Substitutions in a minibinder against a Nostoc pentapeptide repeat protein

The target is a pentapeptide repeat-containing protein from Nostoc, or possibly one domain of it.

Target sequence: MDAEELLRRYAAGERDFTRVDLEGSNLSGSNLSGSNLSRAQLAWVNLGGADLTGADLTGADLTGADLTGSDLTGADLTGADLTGADLTGNLMDNTLYCNTTLPDGAIIVEATYFD

Starting binder sequence: DNSGGYSKEELKEIIKKAIKEEAEKFPMEKIWEEVKDPKEKEGFIALLIFKLKENVPELKGVSMKVLKEVVEELLESGEIEVPEELANQ

All structures and binding outcomes here are computed predictions, and none has been measured.

Does Phe50 to Tyr make the binder stickier to the target? Prediction: no, about equally sticky. From the binder's third helix, either ring rests against target Gly84, Pro103 and Asp104, and the added hydroxyl finds no new partner. The starting design remains the incumbent, the best so far.

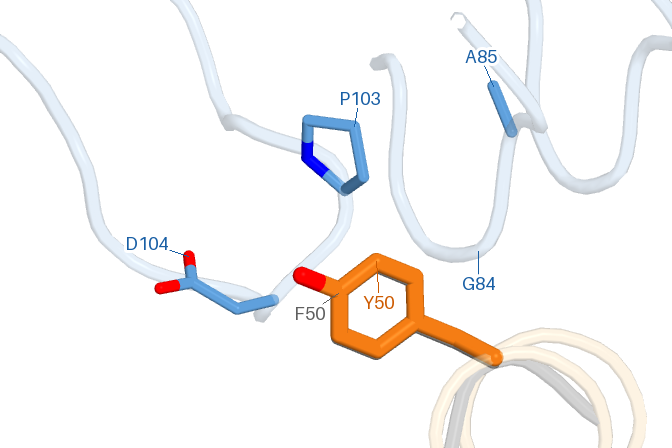
Phe50 to Tyr near target Gly84, Pro103 and Asp104, with the old side chain gray, the new one orange and target residues blue. Here and below, any dashes link polar atoms that lie close in one sampled model; the text goes by what most predictions agree on, which may be fewer bonds.

Do Glu42 to Gln and Ala46 to Gly, both in the third helix, strengthen or weaken the complex? Prediction: they weaken it. Gln42 keeps the hydrogen bond to target Trp44 and removes a like-charge pairing with target Glu23. However, Gly46 only grazes the Trp44 ring that alanine lay against. Losing a methyl group and loosening the helix may outweigh the electrostatic relief, though neither substitution is tested alone.

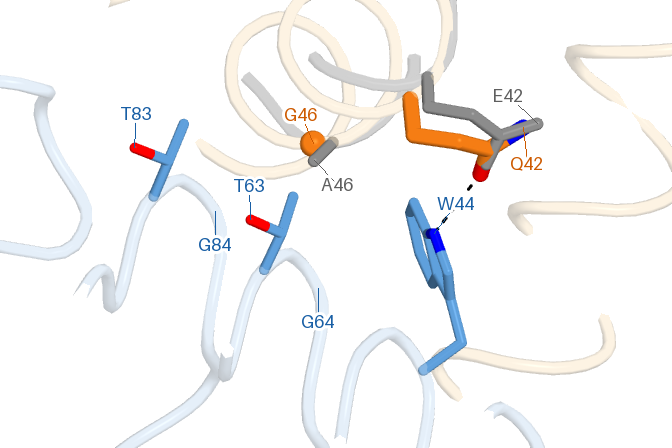
Glu42 to Gln and Ala46 to Gly near target Trp44, Thr83 and Gly84.

Would a candidate with Ala46 to Arg and Met64 to Ser bind better or worse than the incumbent? Prediction: far worse. It has no reliable placement on the target. Arginine may crowd the space beside target Trp44, while serine may be too short to replace the fourth helix's methionine, which reaches target Trp44, Gly64, Asp66 and Asp86.

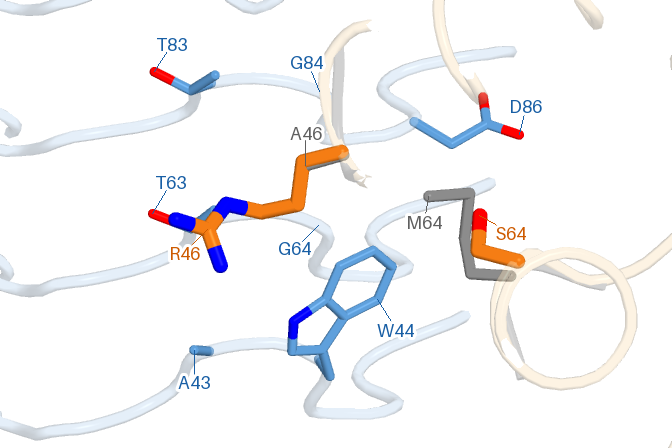
Ala46 to Arg and Met64 to Ser, overlaid on the earlier design's pose near target Trp44, Gly64 and Asp86.

True or false: Met64 to Gln makes the design a weaker binder. Prediction: false, it becomes stronger. Glutamine keeps methionine's contacts with target Trp44, Asp66 and Asp86 and adds hydrogen bonds to the backbone of target Gly64 and Gly84. Binder Phe50 loses touch with that Gly84. An amide of similar reach probably suits this patch because glycines leave their backbone accessible. This candidate becomes the incumbent.

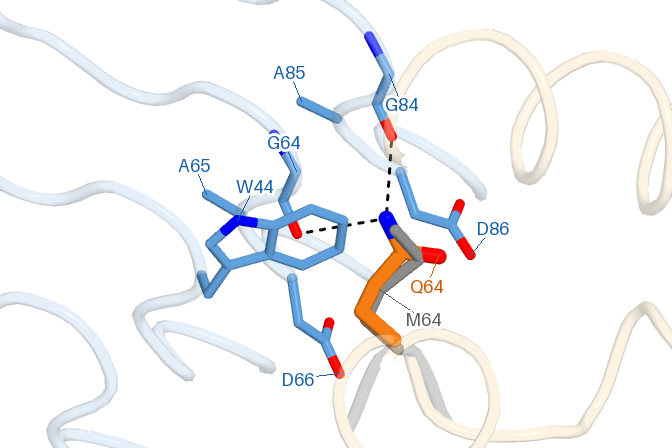
Met64 to Gln among target Trp44, Gly64, Asp66, Gly84 and Asp86.

How should Ile45 to Glu with Lys60 to Phe rank against the incumbent in binding? Prediction: below it. Binder position 45 still meets target Trp44, but offers a charged group in place of a hydrocarbon. In a binder loop, Lys60's faint contact with target Asp86 gives way to phenylalanine against target Thr88. Both substitutions make the binder more negative, which may be costly against an acidic target.

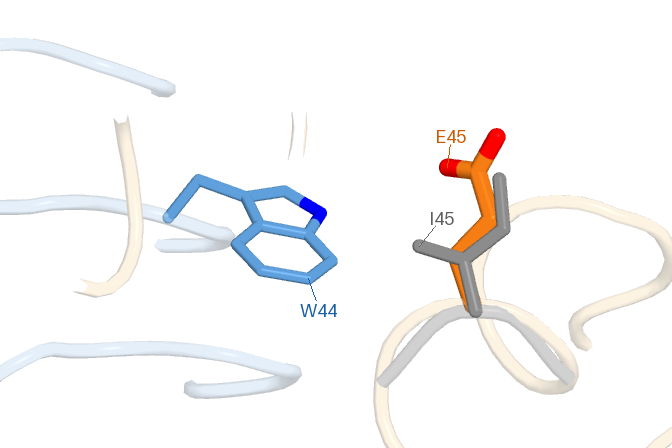
Ile45 to Glu beside target Trp44.

Do Phe50 to Val and Gln64 to Leu make the binder stickier? Prediction: no, far less sticky. No dependable bound arrangement emerges. Valine lacks the ring that met target Pro103 and Asp104, and leucine's side chain cannot form glutamine's hydrogen bonds. Either loss could contribute.

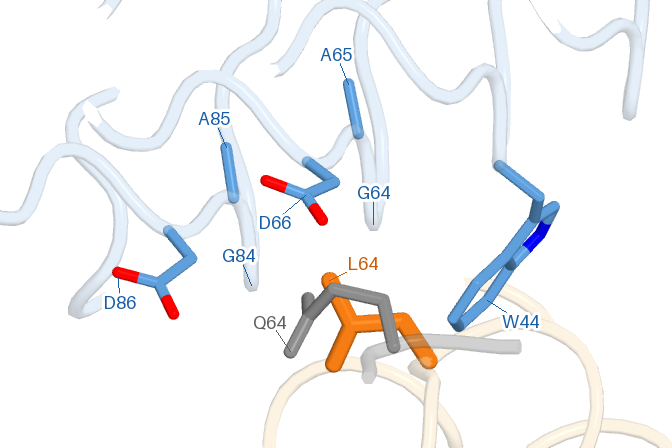
Gln64 to Leu near target Trp44, Gly64, Gly84 and Asp86.

Does Phe50 to Tyr strengthen or weaken the complex now that the binder carries Gln64? Prediction: it does neither. Both rings lie against target Pro103 and Asp104, so the hydroxyl again seems merely tolerated. The incumbent keeps Phe50.

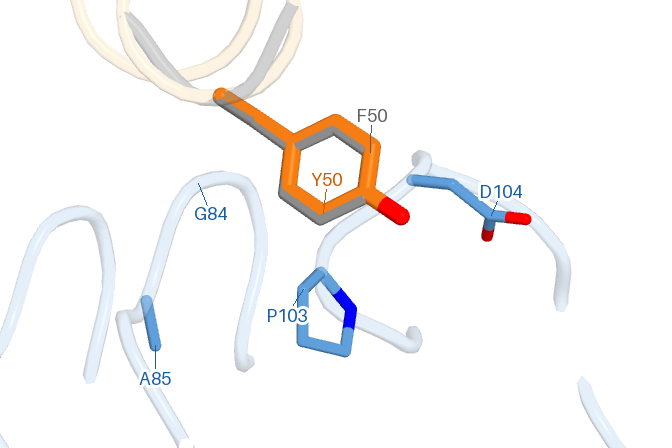
Phe50 to Tyr beside target Pro103 and Asp104.

Would the Phe50 to Met candidate bind better or worse than the incumbent? Prediction: worse. Methionine still reaches target Pro103 and Asp104, but a flexible chain probably covers proline less well than a flat ring does. Elsewhere, binder Gln64 loses target Asp86, while binder Glu42 gains target Thr63 and binder Lys65 hydrogen bonds to the backbone of target Gly24.

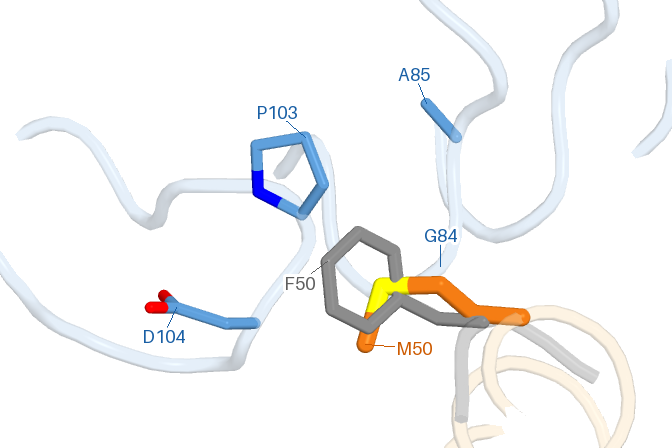
Phe50 to Met beside target Pro103 and Asp104.

True or false: Asp1 to Gln with Phe50 to Arg makes a weaker binder. Prediction: true, it becomes weaker. The binder's first residue has no lasting target contact in either form. Arg50 touches target Pro103 and Asp104 without forming a salt bridge, and binder Lys39 loses its bridge to target Asp61. The missing ring is the likelier cause, although the substitutions are not separated.

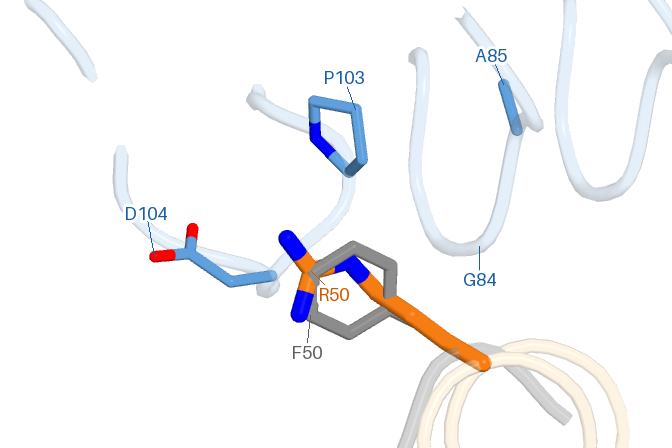
Phe50 to Arg beside target Pro103 and Asp104.

How should Gly43 to Lys with Ala46 to Leu rank against the incumbent in binding? Prediction: far below it. Binder Gly43 brushes target Thr83, whereas lysine finds no stable partner. Leu46 extends alanine's contacts with target Trp44 and Thr83 to Thr63 and Gly84, but binder Ile45 loses Trp44 and binder Lys39 loses its bridge to target Asp61. The added bulk may push the third helix out of position.

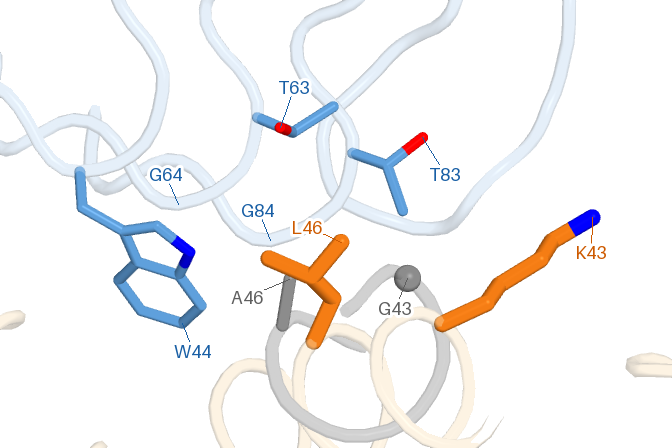
Gly43 to Lys and Ala46 to Leu near target Trp44, Thr63, Thr83 and Gly84.

Do Pro27 to Asp and Phe50 to Tyr make the binder stickier? Prediction: yes, stickier. Binder position 27 lies in a loop with no sustained target contact before or after, and Tyr50 keeps the contacts with target Pro103 and Asp104. Binder Lys36 gains a salt bridge to target Asp81, while binder Lys39 loses its bridge to target Asp61. Tyrosine alone made little difference, which points to an indirect effect of Asp27 or of the pair, though the contacts do not establish how. Both substitutions enter the new incumbent.

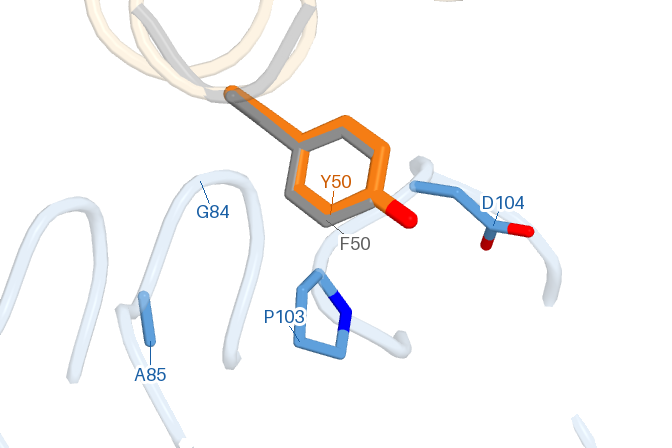
Phe50 to Tyr beside target Pro103 and Asp104.

Does Leu75 to Ile strengthen or weaken the complex? Prediction: it does neither. This conservative substitution in the binder's fourth helix involves no persistent target contact, and it is not kept.

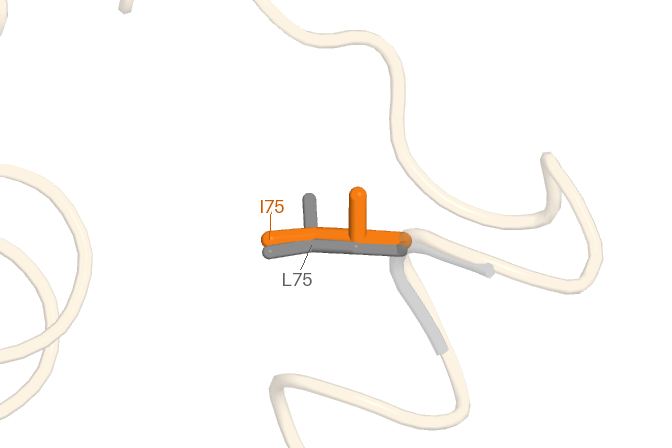
Leu75 to Ile, with no target residue close enough to draw.

Would the Leu86 to Phe candidate bind better or worse than the incumbent? Prediction: about the same. Neither side chain engages the target from the binder's fifth helix, so the ring has little to add.

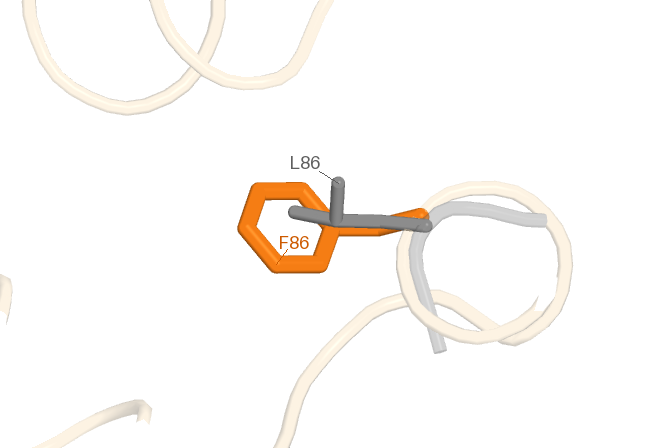
Leu86 to Phe in the binder, with no target residue close enough to draw.

True or false: Glu22 to Asn with Leu75 to Ile makes a weaker binder. Prediction: false, its binding barely shifts. Binder position 22 sits in a loop and, like position 75, stays off the interface. The incumbent stands.

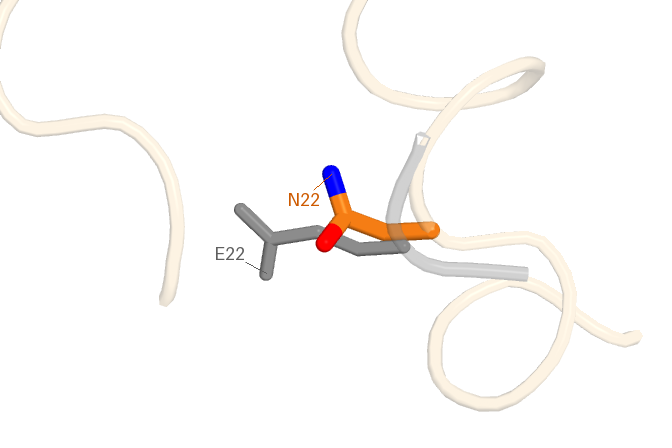
Glu22 to Asn, with no target residue close enough to draw.

How should Tyr50 to Val rank against the incumbent in binding? Prediction: far below it. The short, branched side chain touches target Gly84 but loses Pro103 and Asp104, which methionine and arginine could still reach. Made alone, this substitution suggests that valine could account for much of the earlier drop when paired with binder Leu64.

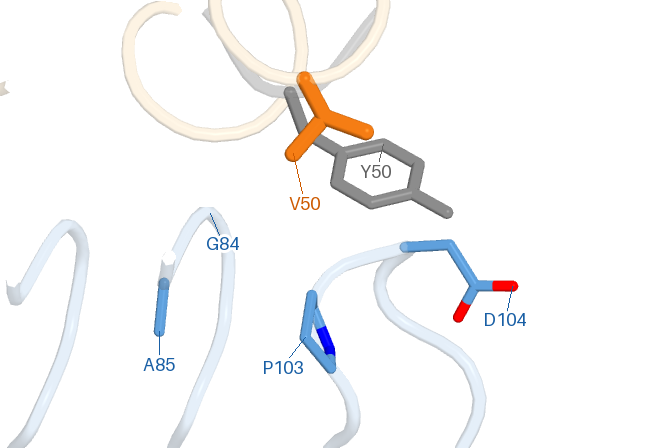
Tyr50 to Val near target Gly84, Pro103 and Asp104.

Does Lys68 to Tyr make the binder stickier? Prediction: no, less sticky. Both side chains lie against target Trp44 from the fourth helix, so the contacts do not explain the decline. Lysine's flexibility, or a positive charge near the tryptophan ring, may suit the site better.

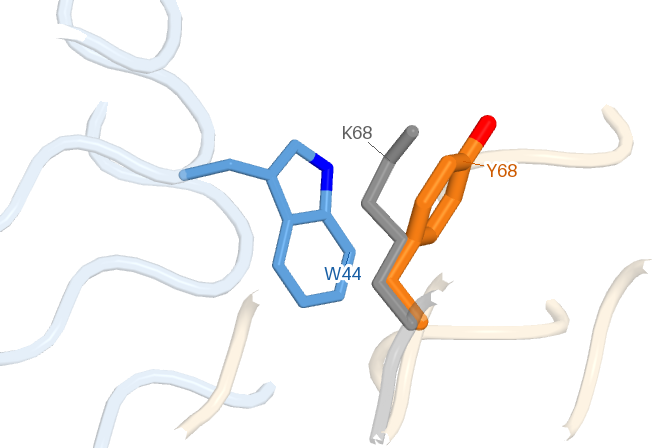
Lys68 to Tyr beside target Trp44.

Does Leu47 to His strengthen or weaken the complex? Prediction: it weakens it greatly. From the third helix, leucine touches target Thr83 and Asp104, while histidine retains only Asp104. A rigid, polar ring probably fills this space less well than a branched hydrocarbon.

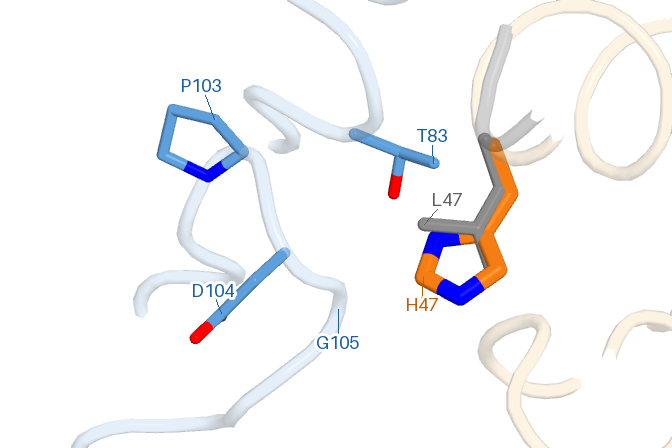
Leu47 to His near target Thr83 and Asp104.

The best design overall carries Pro27 to Asp, Phe50 to Tyr and Met64 to Gln. It is predicted to bind better than the start, with a confidently modelled interface.

Final binder sequence: DNSGGYSKEELKEIIKKAIKEEAEKFDMEKIWEEVKDPKEKEGFIALLIYKLKENVPELKGVSQKVLKEVVEELLESGEIEVPEELANQ

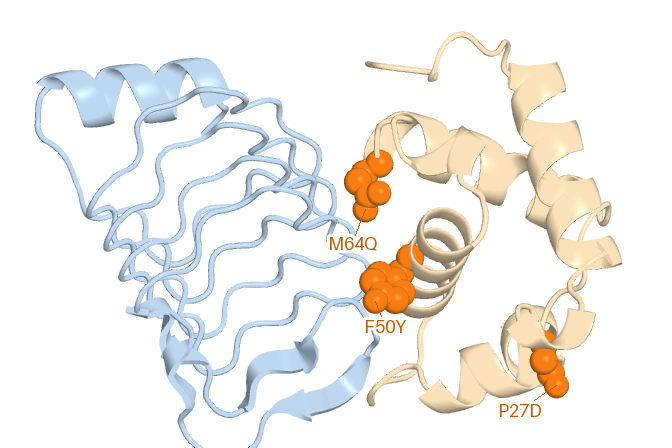
The final complex, with the target pale blue, the binder pale orange and side chains that differ from the start as orange spheres.

The predictions favor a binder whose third and fourth helices surround target Trp44 with Glu42, Ile45, Ala46, Ile49, Gln64 and Lys68. Binder position 64 does best with an amide that reaches the backbone of target Gly64 and Gly84. Position 50 prefers an aromatic ring against target Pro103 and Asp104, and position 47 prefers leucine to histidine between target Thr83 and Asp104. Binder Lys36 and Lys53 supply positive charge opposite target Asp81 and Asp86, although neither is varied here.

The predictions argue against valine, methionine or arginine at binder position 50, histidine at 47 and tyrosine at 68. More tentatively, since the evidence comes from paired substitutions, they favor keeping alanine at binder position 46, glycine at 43 and a hydrophobic side chain at 45, and avoiding serine or leucine at 64.